# A minibinder interface with a YCII-related domain

The target was a YCII-related domain-containing protein from Steroidobacter agaridevorans, and the binder was a helical, 90-residue minibinder.

Target sequence: MTKTLIATTGLVTSARNEARASDCGRTVSGPTWLVVYSPGERWLEGKPLSEQPLRAHGMYMLSLYREGVLRWAGGYGDDSGGAAAFTAPNATIAQQIVERDPAVKDAIFTFVLRQWNLVDWAAVDKRSTGAPRV

Starting design: SSELLEEIEEEIEELMEEFKEAFEKGEPFEAIRETLKKAGLSESELKYLEKRWKAVQREEDPEIKAESRDLLMDLIRVALKEAMAAAAQQ

Predicted structure:
């Protein structure tokens, strides 16, 4: 029997769990990449995110989380798609990670992928200079 | 140039069989690290792949482990393809 709950929770609950994983020190270090998902050709028009065929996607995201690769993931509040942040050492590896996602392979999602240069706001705050060091 | 790419692909497949065996035997990443370095992978790639190798080796859920292993091998393969193709154009 299908695990529809996992697909739903894979996008929505991941943000909550991913915040805790990012704080644990299990996270693989390296550049952060932001993937923004939008409906693809096989997206079910008019259906909420919870009714999209995203079970395999949810399992894929869970595997990334357990390996310390996934920092954040979640669906948009209006059910129009979602986004995730993960680590990879370069664009080649980042692209392969996204292209192997079942949701992308099955054309449920299309994506845009960008390197995301995160600012350490705690460090900025401690320095009181306002200019983060790079 | 098509024939050179086929030769590179064949060499990569031979290496990937070796790497898969090392992984299945539970060997540490050090067993393949030097081969990847000589093929042209960067230090940042090697450090990233090492951390993933260790994490997948320690994964206890068999379904997650299998998915993570397959992804890890795909990442090694694509990094090898890029490094070896770049070296061949030098």
């Amino acid at each position: 029997m299908t695990k529809t709950l996992i697909a739903t929770t894979g996008l929505v609950t991941s943000a909550r769990n991913e915040a805790r994983a990012s704080d644990c020190g299990r996270t693989v270090s390296g550049p952060t990449w932001l993937v923004v998902y939008s409906p693809g050709e096989r997206w079910l028009e008019g259906k909420p995110l919870s009714e999209q065929p995203l079970r395999a996607h949810g399992m894929y995201m869970l595997s990334l989380y357990r390996e310390g690769v996934l920092r954040w993931a979640g669906g948009y509040g209006d059910d129009s798609g979602g986004a995730a942040a993960f680590t990879a050492p370069n664009a080649t590896i980042a692209q392969q990670i996204v292209e192997r996602d079942p949701a992308v392979k099955d054309a449920i999602f299309t994506f845009v992928l960008r390197q995301w240069n995160l600012v350490d706001w705690a460090a900025v705050d401690k320095r009181s200079t306002g200019a983060p060091r790079v | 140039s098509s024939e050179l790419l086929e030769e590179i692909e064949e060499e990569i497949e031979e290496l990937m069989e070796e790497f898969k065996e090392a992984f299945e035997k539970g060997e540490p990443f050090e067993a393949i690290r030097e081969t990847l370095k000589k093929a042209g992978l960067s230090e940042s790639e090697l450090k990233y792949l090492e951390k993933r190798w260790k994490a997948v080796q320690r994964e206890e859920d068999p379904e997650i482990k299998a998915e993570s292993r397959d992804l890890l091998m795909d990442l090694i393969r694509v990094a090898l393809k890029e490094a070896m193709a770049a070296a061949a154009q030098q």

The starting design sat on the target through helices 3 and 4. On helix 3, Tyr48 lay against target Val28, Thr87, Ala88, Pro89 and Ile93, and Arg52 paired with target Glu67. Glu59, in the connecting loop, formed a salt bridge with target Arg66. Helix 4 ran across the target helices bearing Tyr60 and Arg100.

All structures and binding outcomes here were computed, and none was measured. Each round was compared with the parent sequence, the best design up to that point.

## Helix 3 and the target loops

Following A55R in round 1, predicted binding was essentially unaltered. Binder Ala55 had rested against target Glu67. Arginine kept that contact and added hydrogen bonds to the backbone of target Arg26 and Glu67, without evident benefit. The change was not kept.

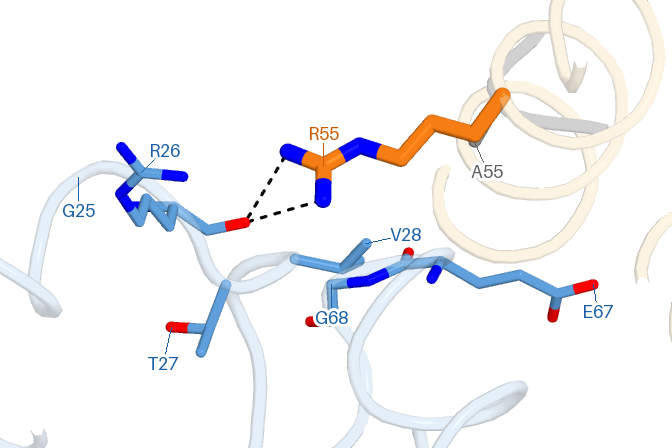
A55R beside target Arg26, Val28 and Glu67, with the old side chain gray, the new one orange and target residues blue. Throughout, dashed lines are the polar contacts of just the one model drawn; the text follows the consensus of the predictions, so the two can differ.

With E45T included in round 2, the binder was expected to track the parent sequence closely. Threonine preserved the glutamate's hydrogen bond to target Asn90 and also touched Pro89, suggesting that either polar side chain served this end of helix 3. Glu45 was retained.

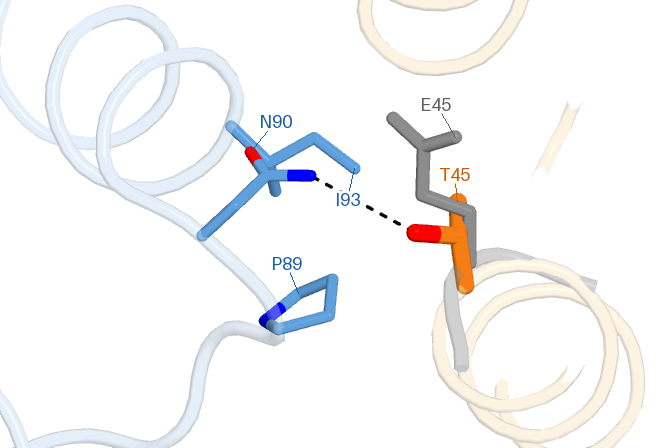
E45T beside target Pro89, Asn90 and Ile93.

In round 3, the K51Q variant showed improved predicted binding. Binder Lys51 had only leaned on target Val28. Glutamine also hydrogen-bonded to the backbone and side chain of Ser29, while binder Arg52 gained contact with Val28. An amide can both donate and accept hydrogen bonds, which probably suited this loop. The variant became the parent sequence.

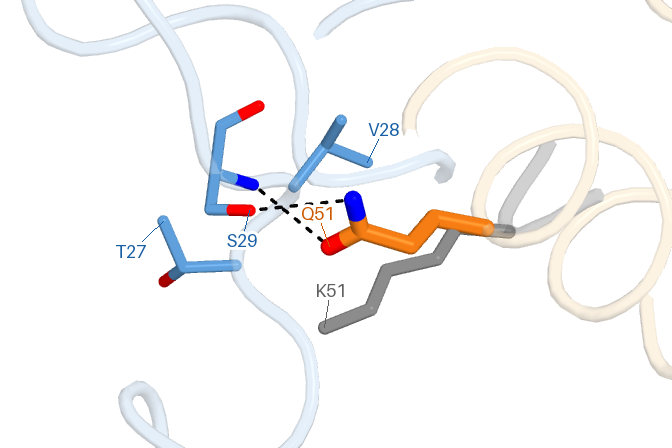
K51Q beside target Thr27, Val28 and Ser29.

Following Q51E+R58D+E82Q in round 4, modelled binding stayed about level. Binder Glu51 maintained the hydrogen bonds to target Ser29. Asp58 formed a salt bridge with target Arg26, which Arg58 had only grazed, and Gln82 added a hydrogen bond to target Thr92. Together these brought no net gain and were set aside.

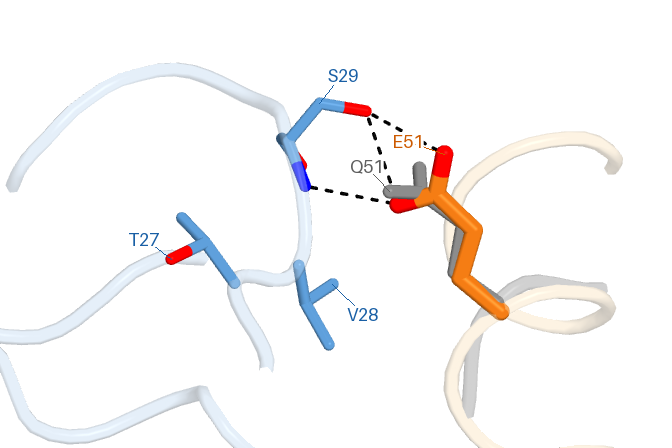
Q51E beside target Thr27, Val28 and Ser29.

## Helix 4 and the target helices

With S68A+V78T+E82K in round 5, the binder was predicted to underperform the parent sequence. Binder Ala68 lacked serine's hydrogen bond to target Glu67. Thr78 hydrogen-bonded to target Gln96 but gave up valine's packing on Thr92, and Lys82 replaced packing on Thr92 with a hydrogen bond. The new polar contacts may not have repaid these losses, although no change was isolated. None was kept.

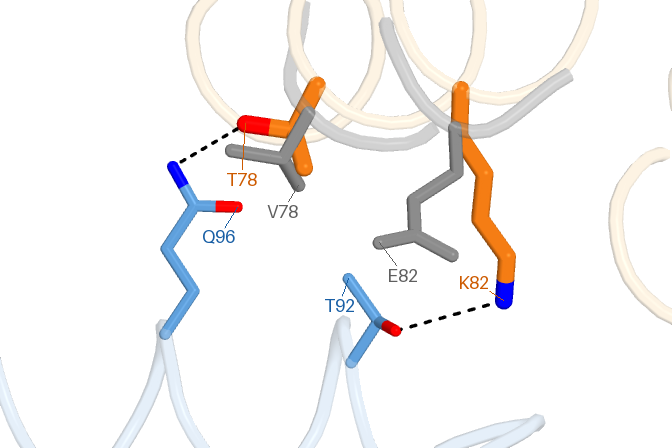
V78T and E82K beside target Thr92 and Gln96.

The L71N variant of round 6 showed little difference in predicted binding. Like leucine, asparagine lay against target Tyr60 and Arg100, and it added a hydrogen bond to Arg100. Elsewhere, binder Arg52 and Val78 lost contact with target Val28 and Thr92, respectively. The site apparently tolerated a neutral polar group of similar size, and Leu71 stayed.

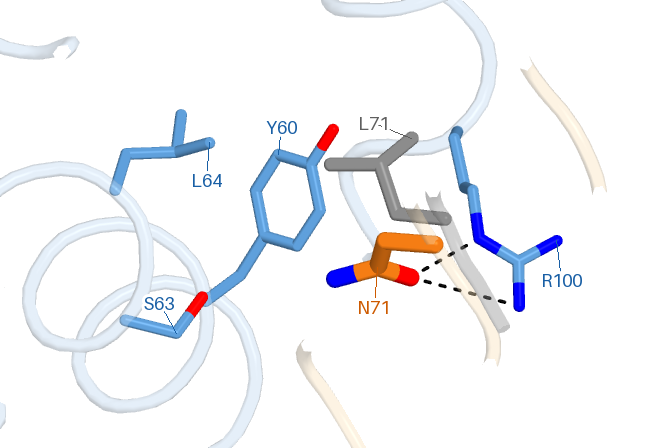
L71N among target Tyr60, Ser63, Leu64 and Arg100.

## Helix 3 and the connecting loop

Following Y48M in round 7, predicted binding was sharply reduced. Binder Tyr48 had spread across a largely nonpolar target patch and hydrogen-bonded to the Thr87 backbone. The variant could not be placed reliably on the target, plausibly because methionine offers neither a broad ring nor a hydroxyl. It was discarded.

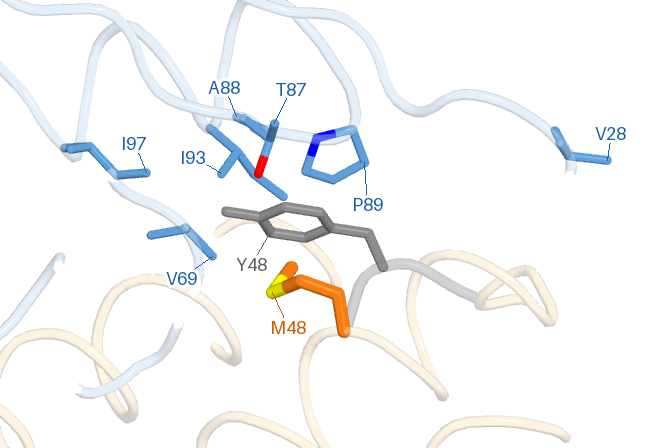
Y48M among target Val28, Thr87, Ala88, Pro89 and Ile93.

With V56T in round 8, the binder was expected to match the parent sequence. Valine's packing against target Glu67 gave way to a hydrogen bond from the similarly shaped threonine. The exchange appeared roughly even, and Val56 remained.

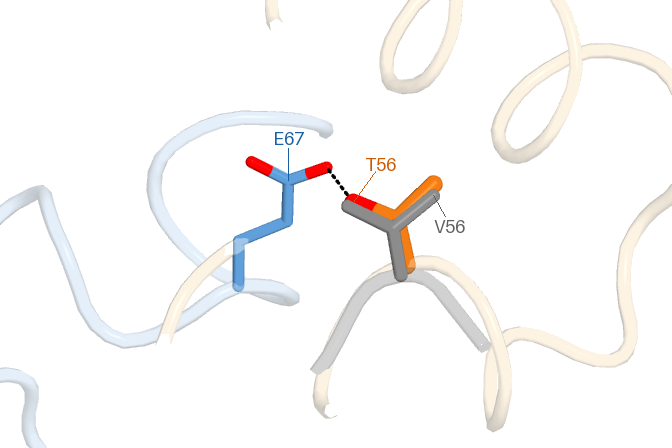
V56T beside target Glu67.

In round 9, the R52V variant showed about the same computed binding. Binder Arg52 had lain against target Val28 and Val69, whereas the shorter valine only brushed these and Glu67. The arginine therefore seemed dispensable, but the parent sequence stood.

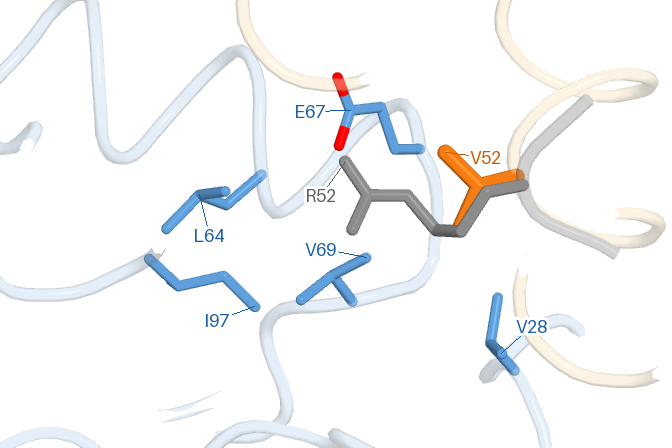
R52V near target Val28, Glu67 and Val69.

Following E59M in round 10, predicted binding was reduced. Methionine could not form the salt bridge with target Arg66 and rested on target Glu67 instead. Binder Ile64 also lost contact with target Leu62 and Ser63, and Arg52 with Val28. The charge pair may have helped seat the start of helix 4. The change was dropped.

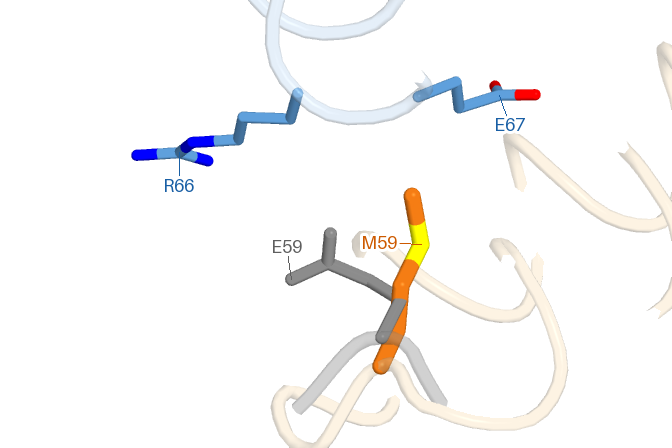
E59M beside target Arg66 and Glu67.

With E59Q+D74I+E82K in round 11, the binder was predicted to fall behind the parent sequence. Binder Gln59 scarcely reached target Arg66, and Ile74 touched target Arg100 without aspartate's salt bridge. Lys82 still lay on target Thr92. Removing the acidic partners of these arginines was a likely cause, though the individual effects were not separated. The set was discarded.

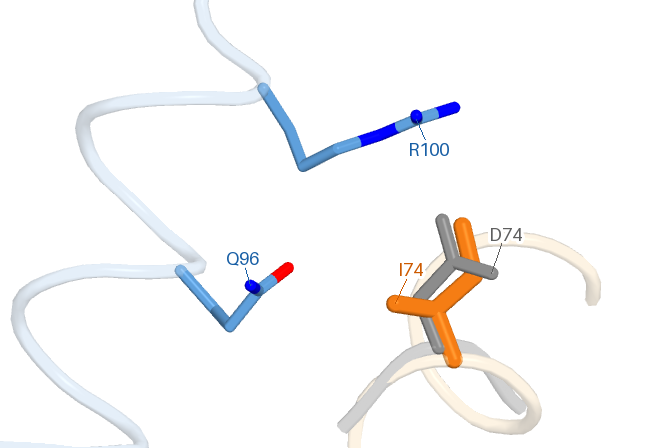
D74I beside target Gln96 and Arg100.

## Both helices across the site

The E45K+L71H+L75F variant of round 12 showed greatly reduced predicted binding. In the parent sequence, Glu45 had hydrogen-bonded to target Asn90, Leu71 had met Tyr60 and Arg100, and Leu75 had sat against Ile93, Gln96 and Ile97. No dependable binding arrangement emerged for the variant. The rings may have fitted poorly where leucines had been, but the cause was unresolved, and nothing was kept.

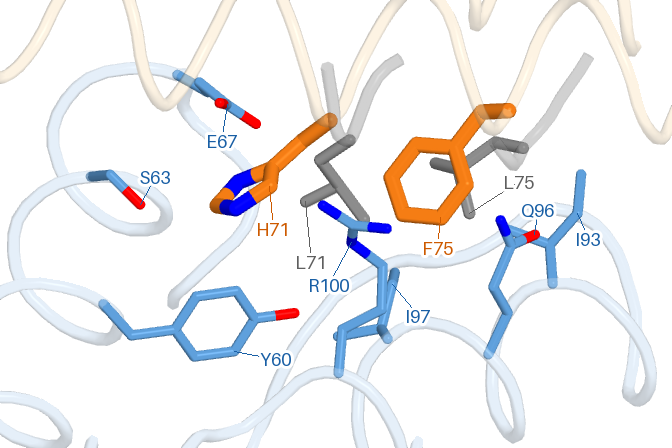
L75F and L71H near target Tyr60, Ile93, Gln96, Ile97 and Arg100.

Following R52V+A55R+E67L in round 13, predicted binding was enhanced. Binder Val52 kept contact with target Val28, and Arg55 reached the Arg26 backbone while lying along Val28, Glu67 and Gly68. The binder's own Glu67 had only skimmed target Tyr60, whereas Leu67 settled against target Met59 and Ser63. Binder Glu63 also gained contact with Met59.

R52V and A55R had each made little difference alone, which pointed to the nonpolar contact at binder position 67. However, E67L was never tried separately, so cooperation remained possible. All three changes entered the parent sequence.

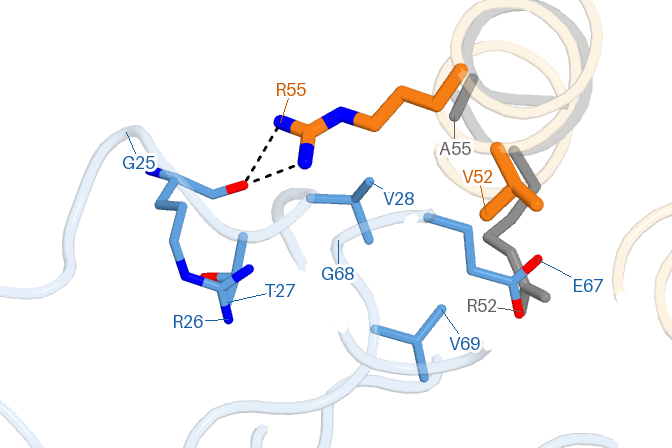
R52V and A55R near target Arg26, Val28, Glu67 and Gly68.

With R55V+S68N+L71E in round 14, the binder was expected to fall far short of the parent sequence. Binder Val55 touched only target Glu67, and Asn68 lost serine's hydrogen bond to that residue. Glu71 hydrogen-bonded to target Tyr60 but brought a negative charge close to target Glu67, while binder Leu67 left Met59. Charge repulsion plausibly contributed, and the set was discarded.

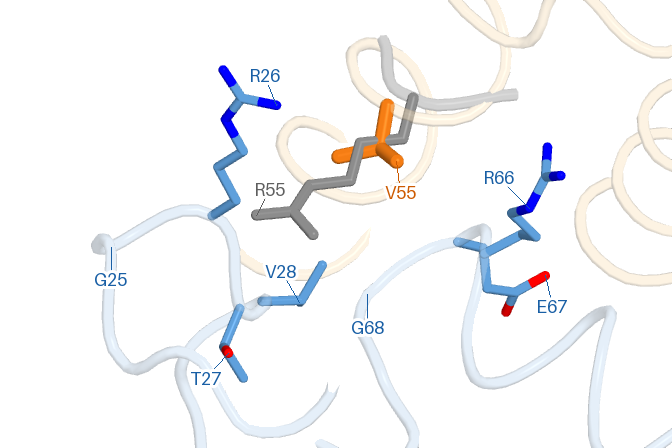
R55V near target Arg26, Val28, Glu67 and Gly68.

In round 15, the E45R+L71F+A79V variant showed much weaker modelled binding. Binder Arg45 lost the hydrogen bond to target Asn90. Phe71 shifted from target Tyr60 and Arg100 to Leu64, Glu67 and Ile97, and Val79 made a new contact with Ile93. Binder Gln51 also lost a hydrogen bond to target Ser29. The added bulk may have disturbed how the helices sat, and none of the changes was kept.

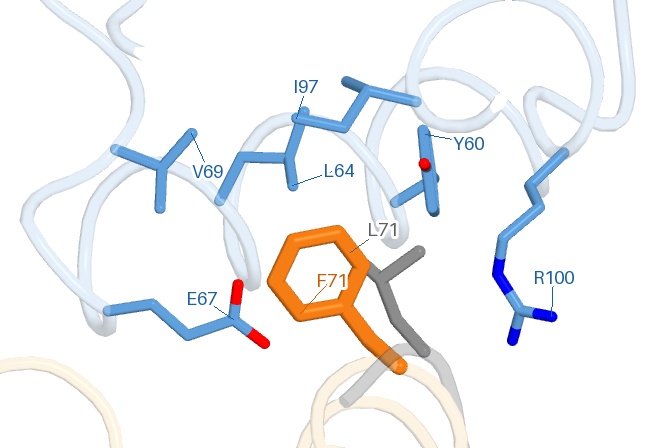
L71F among target Tyr60, Leu64, Glu67, Ile97 and Arg100.

Following Y48V+R55W+L75M in round 16, predicted binding fell steeply. The changes replaced the binder's tyrosine at target Thr87, its arginine at Arg26 and its leucine at Ile97, and the resulting complex was too uncertain to interpret. Given round 7, losing Tyr48 could have been sufficient, leaving the other effects unknown. The variant was dropped.

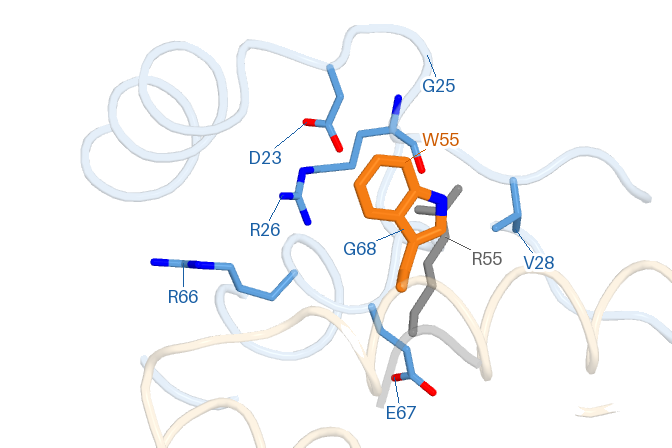
R55W near target Arg26, Val28, Arg66 and Glu67.

With L4V+R55A+L67M in round 17, the binder was predicted to stay close to the parent sequence. Binder position 4, on helix 1, made no consistent target contact either way. Ala55 gave up the hydrogen bond to target Arg26, while Met67 kept leucine's contacts with target Met59 and Ser63 and added Tyr60. This was consistent with a nonpolar residue at binder position 67 mattering more than Arg55. The parent sequence was retained.

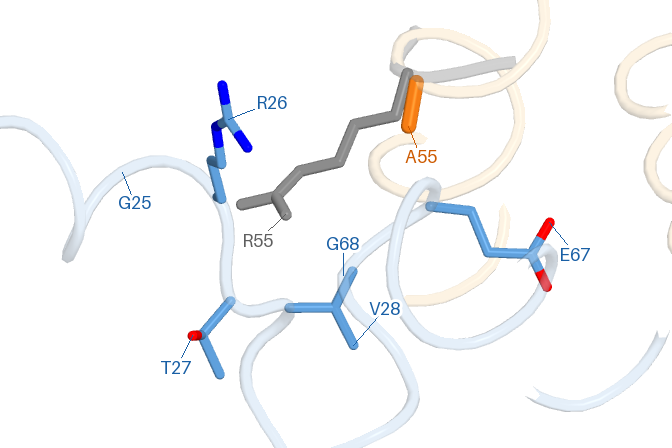
R55A near target Arg26, Val28, Glu67 and Gly68.

## The assembled interface

The best design came from round 13 and carried K51Q+R52V+A55R+E67L. Its interface was modelled with confidence, and it was predicted to bind better than the starting design.

Final design: SSELLEEIEEEIEELMEEFKEAFEKGEPFEAIRETLKKAGLSESELKYLEQVWKRVQREEDPEIKALSRDLLMDLIRVALKEAMAAAAQQ

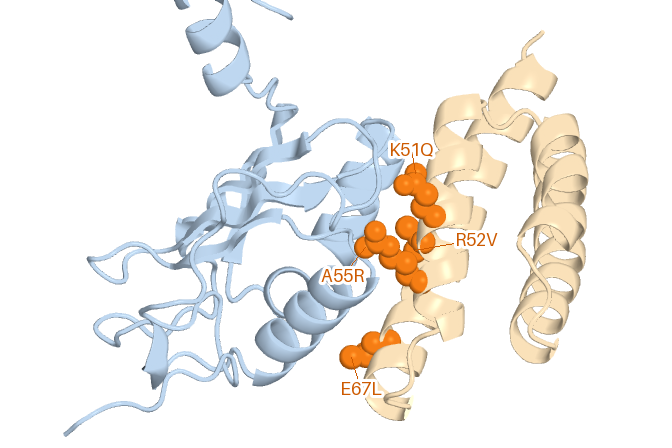
The final complex, with the target pale blue, the binder pale orange and side chains that differ from the start as orange spheres.

On binder helix 3, the predictions favored tyrosine at position 48, covering the patch around target Val28 and Pro89 and bonding to the Thr87 backbone. They also favored a hydrogen-bonding partner for target Ser29 at position 51, either glutamine or possibly glutamate. Glutamate or threonine at 45 served target Asn90, while positions 52, 55 and 56 tolerated some variation.

In the binder's loop and helix 4, the predictions favored Glu59 opposite target Arg66. Evidence from combined changes also supported Asp74 opposite target Arg100, leucine or methionine at 67 against target Met59, and keeping Ser68, Leu75 and Val78. Position 71 accepted leucine or asparagine.

The clearest things to avoid were replacing binder Tyr48 and removing the charge of Glu59. Basic residues at 45 or 82, rings at 71 or 75, and glutamate at 71 appeared only in combinations predicted to bind worse, so each remained suspect without being individually implicated. Extra hydrogen bonds or salt bridges often left predicted binding unchanged.